# Design review: a minibinder for a putative (iso)eugenol O-methyltransferase

The starting design was a 65-residue minibinder that laid three helices against a helical surface of a putative (iso)eugenol O-methyltransferase from Pentapetalae.

Target sequence, possibly a single domain: MADAKHAAVELLQAQAHIWNHMFNFINSMSLKSAIQLGIPDAIHSHGRPISLSQLIAALPVHPAKARCIPRLMRILVHSGFFANAKIKGNDEEEGFVLTSASKLLLKDSPLSVTPFLLAMLDPLKLL

Starting binder sequence: MSAKARRIESFFELYGDEPYFAEALTMFLLLMGATDDELIEFDEIADTGDKQRQKEFMIRFVEAQ

Co-folded model of the target and the binder:
Amino acid sequence: MADAKHAAVELLQAQAHIWNHMFNFINSMSLKSAIQLGIPDAIHSHGRPISLSQLIAALPVHPAKARCIPRLMRILVHSGFFANAKIKGNDEEEGFVLTSASKLLLKDSPLSVTPFLLAMLDPLKLL
Amino acid sequence: MSAKARRIESFFELYGDEPYFAEALTMFLLLMGATDDELIEFDEIADTGDKQRQKEFMIRFVEAQ
């Protein structure tokens, strides 16, 4: 009984461990996409919480792919690179703001890690 | 049923209830080079929350690859 319960717990933990690794890859690719689209700098240039529609309008994204931006932002808010904040004068709408992490991704920041991060997120080639 | 369809069914059984599951699938479709029409269709399906329709879409997508 105890051995069977232990084995079942280990199987569930192994399945979760696999998911965590897959989602870590998705997080990294989402961050790479956001940097390539210029999302950190677009939010910074707006100077206040930027709405989803304002963000999409500021990005070099084809209209058909603009539908992916809300889902991209949900991932990146969840992973702590952006945050939601209220837009003054609009009680029904939230905008996006930078966090301490995404401020390190501003291209004009002397602390910017963007070139290193983009290089590190390229696939490795074995042989 | 194809081997690809069986793998998609197993994947949804294991992970279909994970938080941000639809977001992960959207990013997967982008990485795999899904067309604009495919991305729009999946986004509309995902907004319904219907996991069976998401699964059927993913089966069609991987079988067309």
């Amino acid at each position: 009984m105890a051995d069977a319960k232990h084995a079942a717990v280990e199987l569930l933990q192994a399945q979760a461990h696999i998911w965590n690794h897959m989602f870590n890859f998705i997080n990294s690719m989402s961050l790479k996409s956001a940097i390539q689209l210029g999302i950190p700098d677009a939010i910074h240039s707006h100077g206040r919480p930027i709405s989803l529609s304002q963000l999409i309008a500021a990005l070099p994204v084809h209209p058909a792919k603009a539908r992916c931006i809300p889902r991209l932002m949900r991932i990146l808010v969840h992973s702590g690179f952006f945050a939601n904040a209220k837009i003054k004068g609009n009680d029904e709408e939230e905008g996006f703001v930078l966090t301490s992490a995404s401020k390190l991704l501003l291209k004009d920041s002397p602390l910017s890690v963007t070139p290193f991060l983009l290089a590190m997120l390229d696939p490795l080639k074995l042989l | 049923m194809s081997a690809k369809a069986r793998r998609i069914e197993s994947f949804f059984e294991l992970y279909g209830d994970e938080p941000y599951f639809a977001e992960a699938l959207t990013m997967f479709l982008l990485l795999m080079g899904a067309t604009d029409d495919e991305l729009i269709e999946f986004d509309e399906i995902a907004d319904t929350g219907d996991k069976q329709r998401q699964k059927e879409f993913m089966i069609r997508f991987v079988e067309a690859q």

The binder's first helix lay along target Gln15, Trp19 and Met22. Its second helix crossed a largely hydrophobic patch that included target Phe23, Ile26, Leu72 and Ile75, and its third turned acidic side chains toward target Lys65, Arg67 and Arg71. All structures and binding effects were evaluated in silico, not measured. Each step was compared with the baseline, the best design up to that point.

## Ala24Tyr

Replacing Ala24 with tyrosine in the binder's second helix increased predicted affinity. Alanine had reached only target Phe23. Tyrosine kept that contact, extended to target Ile26 and Asn27, and hydrogen-bonded to the latter, so it probably helped by filling space while satisfying a polar group. Nearby, binder Phe11 gained contact with target Trp19 and Phe23, binder Tyr15 traded target Gln15 and Met22 for Phe23, and binder Glu18 left target Trp19. The substitution was carried forward.

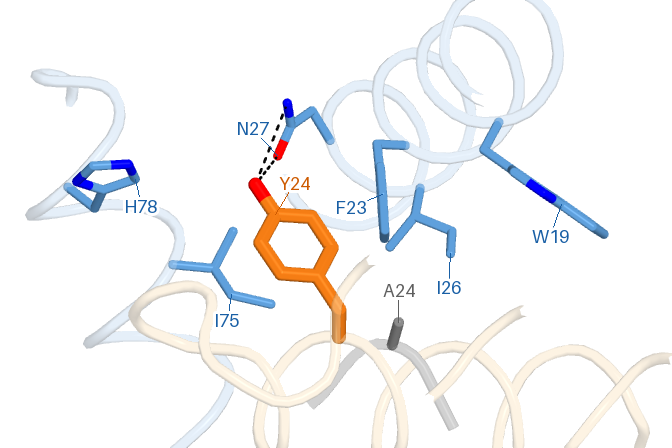
Ala24Tyr, with the old side chain in gray, the new one in orange, and target residues including Phe23, Ile26 and Asn27 in blue. In every panel, a dashed line is a polar contact in that particular model; only those that persist from model to model count as bonds in the text.

## Asp43Gln

Asp43Gln, in the third helix, came out behind in the prediction. The aspartate had formed salt bridges with target Arg67 and Arg71. Glutamine rested against target Arg67 and Cys68 and hydrogen-bonded to Arg71, but a neutral amide was probably a poorer partner for this positive patch. Binder Asp47 picked up a salt bridge to target Arg67, while binder Ile40 lost touch with that arginine. The baseline kept Asp43.

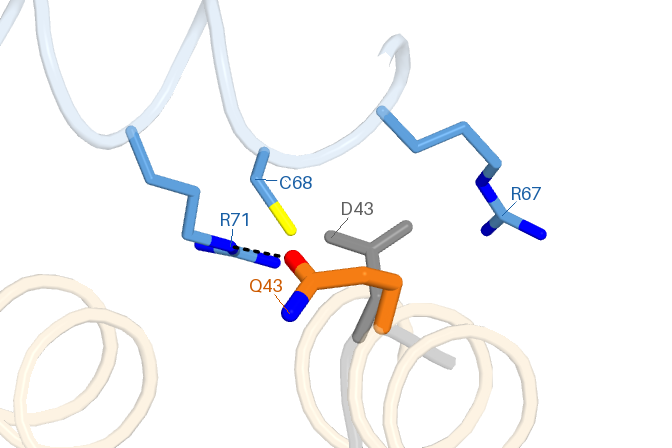
Asp43Gln beside target Arg67, Cys68 and Arg71.

## Asp47Glu

One turn farther along, Asp47Glu left predicted affinity about the same. Both acids formed a salt bridge with target Arg71, which suggested that the flexible arginine could accommodate either length. The substitution was not adopted.

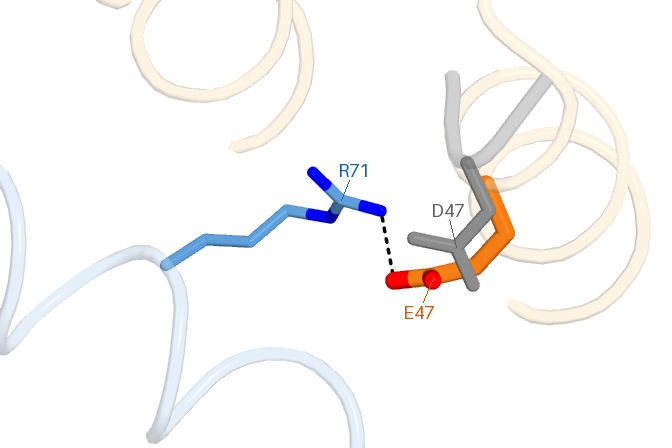
Asp47Glu and target Arg71.

## Arg7Leu

The substitution Arg7Leu, in the first helix, was predicted to be helpful. Arginine had made no lasting contact with the target. Leucine settled against target Gln15, Ile18 and Trp19, with a backbone hydrogen bond to the tryptophan. Its neighbors joined in: binder Ile8 met target Trp19, and binder Ser10 touched target Gln15 and hydrogen-bonded to Trp19. A nonpolar side chain apparently let this end of the helix lie against the target's hydrophobic surface. This variant became the baseline.

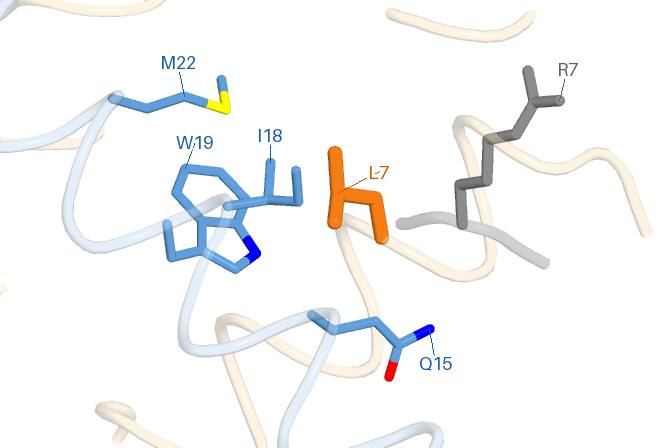
Arg7Leu with target Gln15, Ile18, Trp19 and Met22.

## Leu14Trp

For Leu14Trp, also in the first helix, the predicted effect was negative. Leucine by now lay against target Leu12 and Ala16, and tryptophan touched the same residues, while binder Tyr15 gained a hydrogen bond to the backbone of target Ala16. The larger ring found no new partner, but the contacts did not explain the decline. Leu14 stayed in the binder.

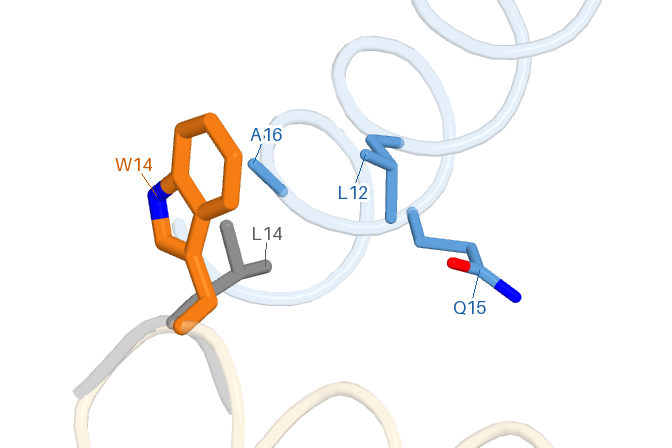
Leu14Trp near target Leu12, Gln15 and Ala16.

## Phe28Val

Shrinking Phe28 to valine in the binder's second helix was predicted to be harmless, though no improvement. The ring had rested on target Met22, whereas valine only grazed target Ile26. The methionine contact therefore seemed to contribute little. The baseline was unchanged.

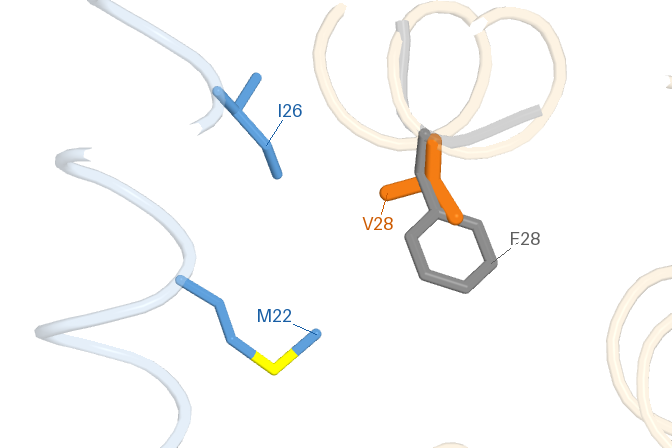
Phe28Val with target Met22 and Ile26.

## Leu30Glu

Predicted affinity decreased with Leu30Glu, in the second helix. Leucine had fitted against target Lys65 and Cys68, but glutamate barely reached the cysteine and formed no salt bridge with the lysine. Binder Glu23 also lost its salt bridge to target Arg71, binder Thr26 its contact with target Cys68, and binder Tyr15 a hydrogen bond to target Asn20, although binder Phe28 gained target Trp19. Despite the positive charges nearby, this spot appeared to prefer nonpolar packing. The leucine was retained.

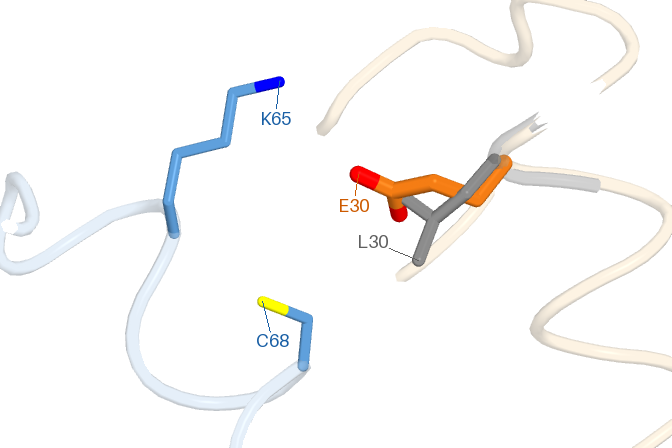
Leu30Glu beside target Lys65 and Cys68.

## Glu44Val

Glu44Val, in the third helix, came out level with the baseline in the prediction. A salt bridge with target Arg67 gave way to a glancing contact. That bridge seemed dispensable, perhaps because binder Asp43 already paired with the same arginine. Valine was not carried forward.

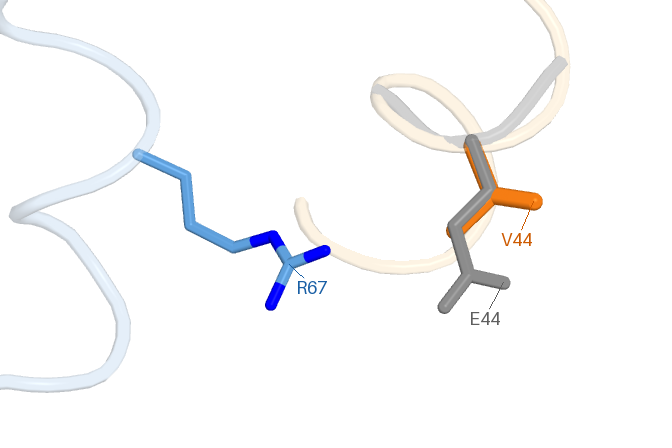
Glu44Val and target Arg67.

## Glu44Arg

Reversing the charge at the same position with Glu44Arg had a neutral predicted effect. The salt bridge with target Arg67 disappeared, and the new arginine found no steady partner on the target. Together with the valine result, this suggested a peripheral position where charge mattered little. The baseline kept its glutamate.

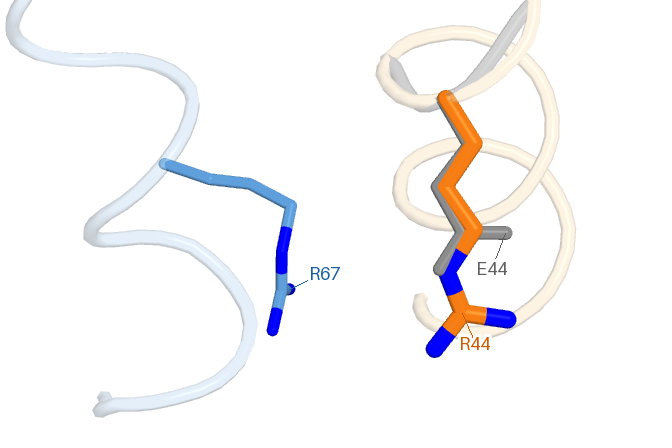
Glu44Arg and target Arg67.

## Tyr24Ala

Returning binder Tyr24 to alanine was expected to reduce affinity sharply. The contacts with target Ile26, Asn27 and Ile75 vanished, along with the hydrogen bond to Asn27, leaving only target Phe23. Binder Phe28 gained contact with target Ile26 without making up the loss. The step supported tyrosine as a central anchor, though it did not separate the value of the ring from that of the hydroxyl. Tyrosine remained in place.

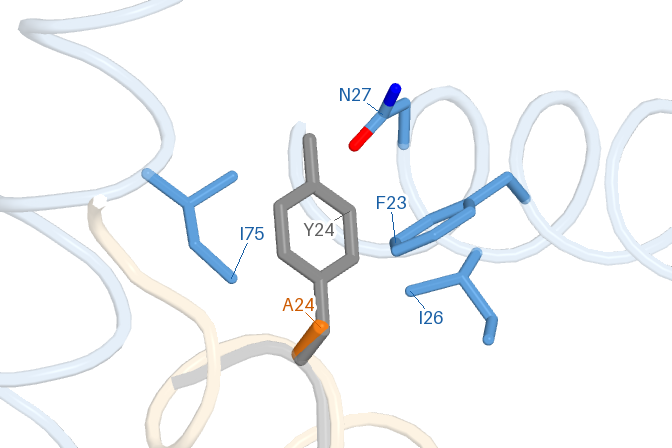
Tyr24Ala among target Phe23, Ile26, Asn27 and Ile75.

## Glu23Asp

With Glu23Asp in its second helix, the binder came out ahead in the prediction. Both acids lay against target Arg71, Arg74 and Ile75 and formed salt bridges with the arginines. The only other change was the loss of the hydrogen bond between binder Tyr15 and target Asn20, so the contacts did not account for the gain. Possibly the shorter side chain held the same partners with less freedom to lose. Aspartate entered the baseline.

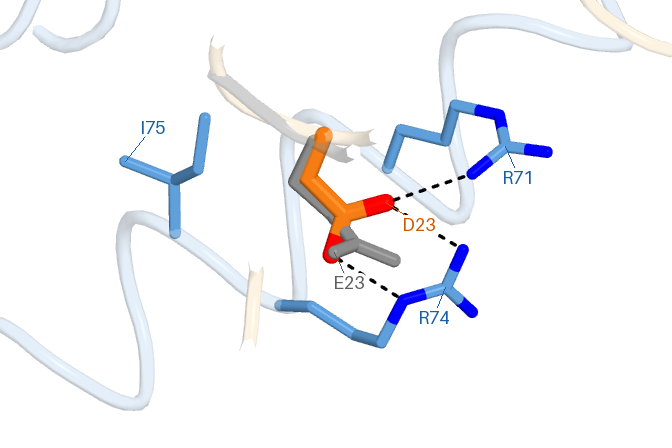
Glu23Asp with target Arg71, Arg74 and Ile75.

## Phe11Gly

Phe11Gly, which removed a side chain from the first helix, was expected to enhance affinity. Phenylalanine had covered target Trp19 and Phe23, while glycine scarcely touched the tryptophan. Binder Phe21 now gained contact with both of those target rings, and binder Leu31 lost contact with target Ile26. Glycine usually costs a helix some stability, so the benefit may have come from relieving crowding and letting the second helix reach the aromatic patch. No other small residue was tried here. The substitution was kept.

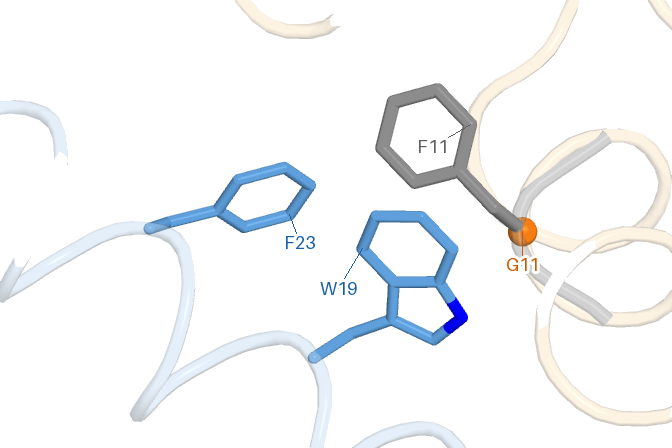
Phe11Gly beside target Trp19 and Phe23.

## Phe28Ile

Predicted affinity held roughly steady with Phe28Ile. Isoleucine exchanged the ring's contact with target Met22 for contacts with target Trp19 and Ile26. As with valine earlier, this second-helix position seemed to tolerate nonpolar side chains of different shapes. The baseline kept phenylalanine.

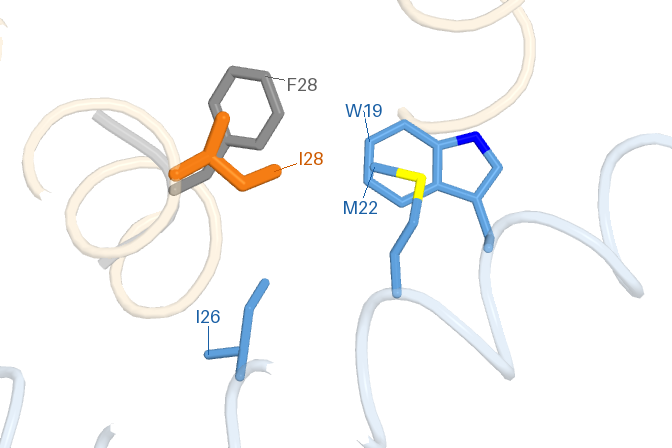
Phe28Ile with target Trp19, Met22 and Ile26.

## Leu14Trp on the later baseline

Tried again with binder Asp23 and Gly11 in place, Leu14Trp made no appreciable difference to the prediction. Tryptophan kept leucine's contacts with target Leu12 and Ala16, added target Gln13, and hydrogen-bonded to the backbone of target Leu12. Binder Glu13 lost its own contact with that leucine, perhaps offsetting the additions. The substitution's effect thus seemed to depend on its surroundings, but it improved neither baseline and was left out.

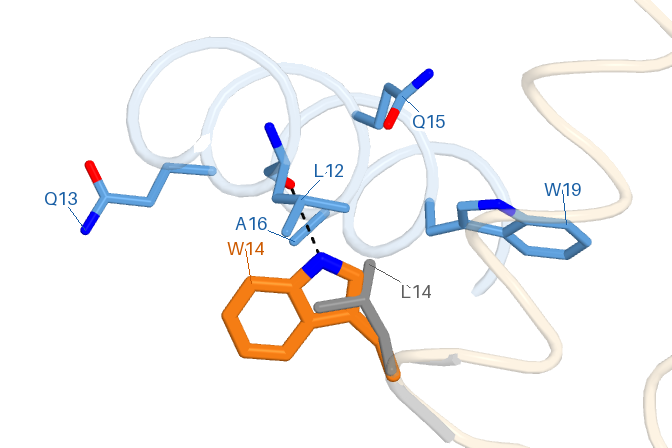
Leu14Trp near target Leu12, Gln13, Gln15, Ala16 and Trp19.

## Tyr20Glu

Early in the second helix, Tyr20Glu was predicted to be neither helpful nor harmful. Tyrosine had leaned on target Arg74 and His78. Glutamate kept only the histidine contact and made no salt bridge with the arginine, suggesting that the ring was not essential here. The baseline stood.

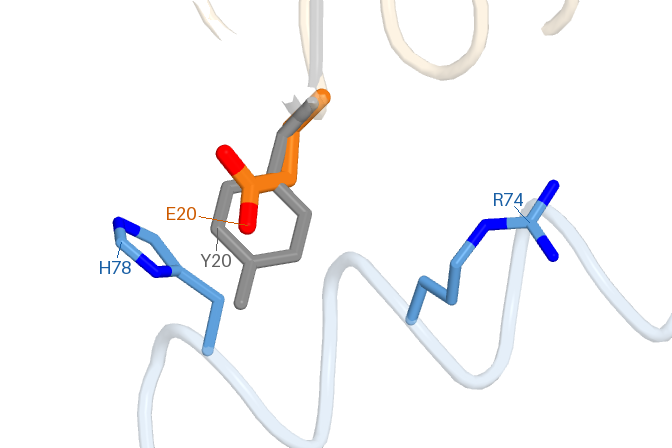
Tyr20Glu with target Arg74 and His78.

## Phe21Tyr

Adding a hydroxyl at the next position, through Phe21Tyr, left the prediction essentially unchanged. Phenylalanine had touched target Trp19 and Phe23, and tyrosine touched only Phe23. Either ring appeared adequate, which cautioned against attributing the Phe11Gly gain to this position's tryptophan contact alone. Phenylalanine was retained.

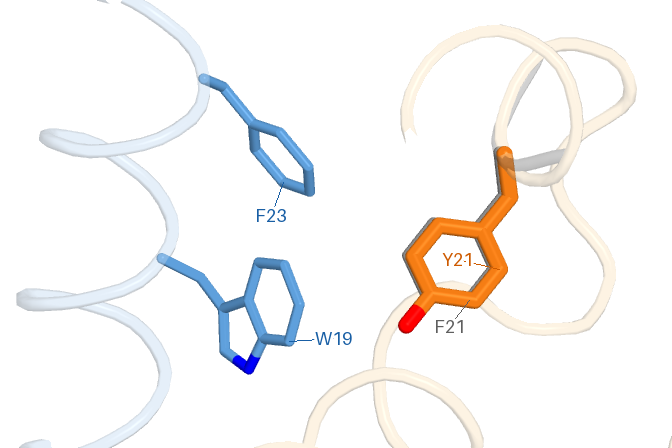
Phe21Tyr beside target Trp19 and Phe23.

## Met27Ile

The predicted effect of Met27Ile, in the middle of the second helix, was negligible. Isoleucine preserved the contacts with target Ile26 and Leu72 and traded target Arg71 for Ile75. Binder Glu44 also regained a salt bridge with target Arg67 that the baseline by then lacked. The hydrophobic patch seemed to accept a branched side chain as readily as a flexible one. Methionine stayed.

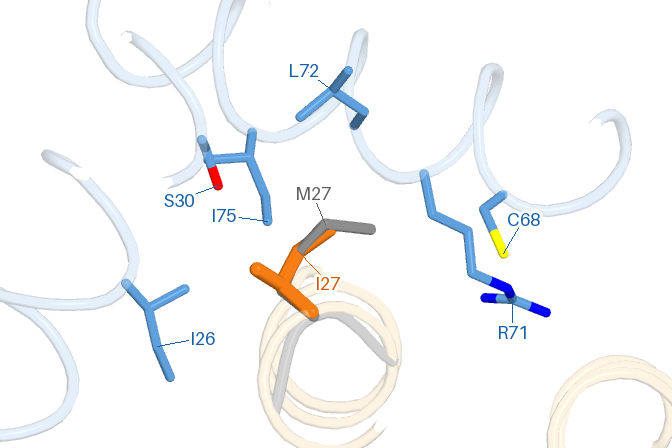
Met27Ile among target residues including Ile26, Arg71, Leu72 and Ile75.

## Tyr15Phe

Tyr15Phe, in the first helix, came out about even in the prediction. The ring still lay against target Trp19 and Phe23, but the hydrogen bond to target Asn20 was gone. The salt bridge between binder Glu44 and target Arg67 appeared here too. Aromatic packing probably mattered more at this position than the hydroxyl did. The substitution was not adopted.

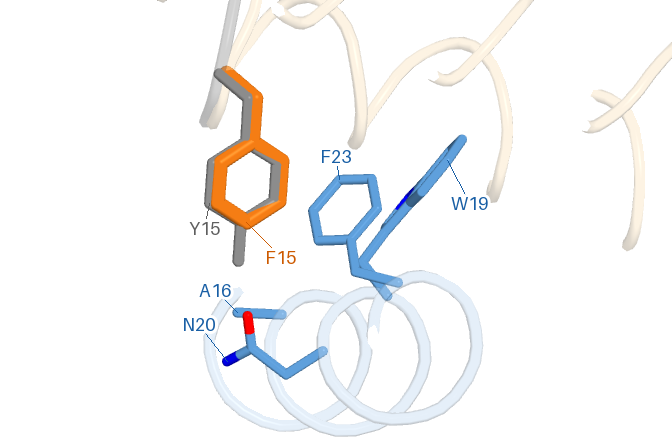
Tyr15Phe with target Ala16, Trp19, Asn20 and Phe23.

## The design with Arg7Leu, Phe11Gly, Glu23Asp and Ala24Tyr

The best design of the series combined these four substitutions. It came out far ahead of the start in the prediction, and its interface was modelled with confidence.

Final binder sequence: MSAKARLIESGFELYGDEPYFADYLTMFLLLMGATDDELIEFDEIADTGDKQRQKEFMIRFVEAQ

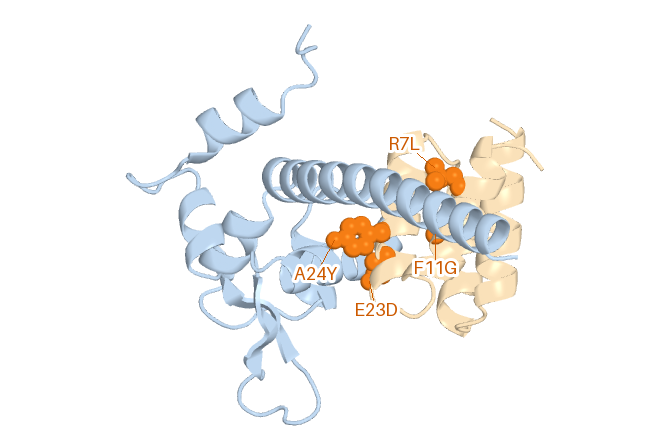
The whole final complex, with the target in pale blue, the binder in pale orange, and the side chains that differ from the start as orange spheres.

## What the predictions favored against this target

The clearest preference was for tyrosine at binder position 24, spanning target Phe23, Ile26 and Ile75 and hydrogen-bonding to target Asn27. Nonpolar side chains continued along that helix, with methionine or isoleucine at binder position 27 against target Ile26 and Leu72, and leucine at binder position 30 against target Lys65 and Cys68.

Around target Trp19 and Phe23, the predictions favored hydrophobic coverage, apparently without crowding. That meant leucine over arginine at binder position 7 and glycine over phenylalanine at position 11, while either phenylalanine or tyrosine served at positions 15 and 21.

The target's arginines were best met by well-placed acids. Aspartate was preferred to glutamate at binder position 23, facing target Arg71 and Arg74, and to glutamine at binder position 43, facing target Arg67 and Arg71. Either acid served at binder position 47.

Binder positions 20, 28 and 44 tolerated the substitutions tried but offered no predicted gain. The changes to avoid, by these predictions, were cutting binder position 24 back to alanine, removing the charge at 43 and placing an acid at 30, while tryptophan at 14 was neutral at best.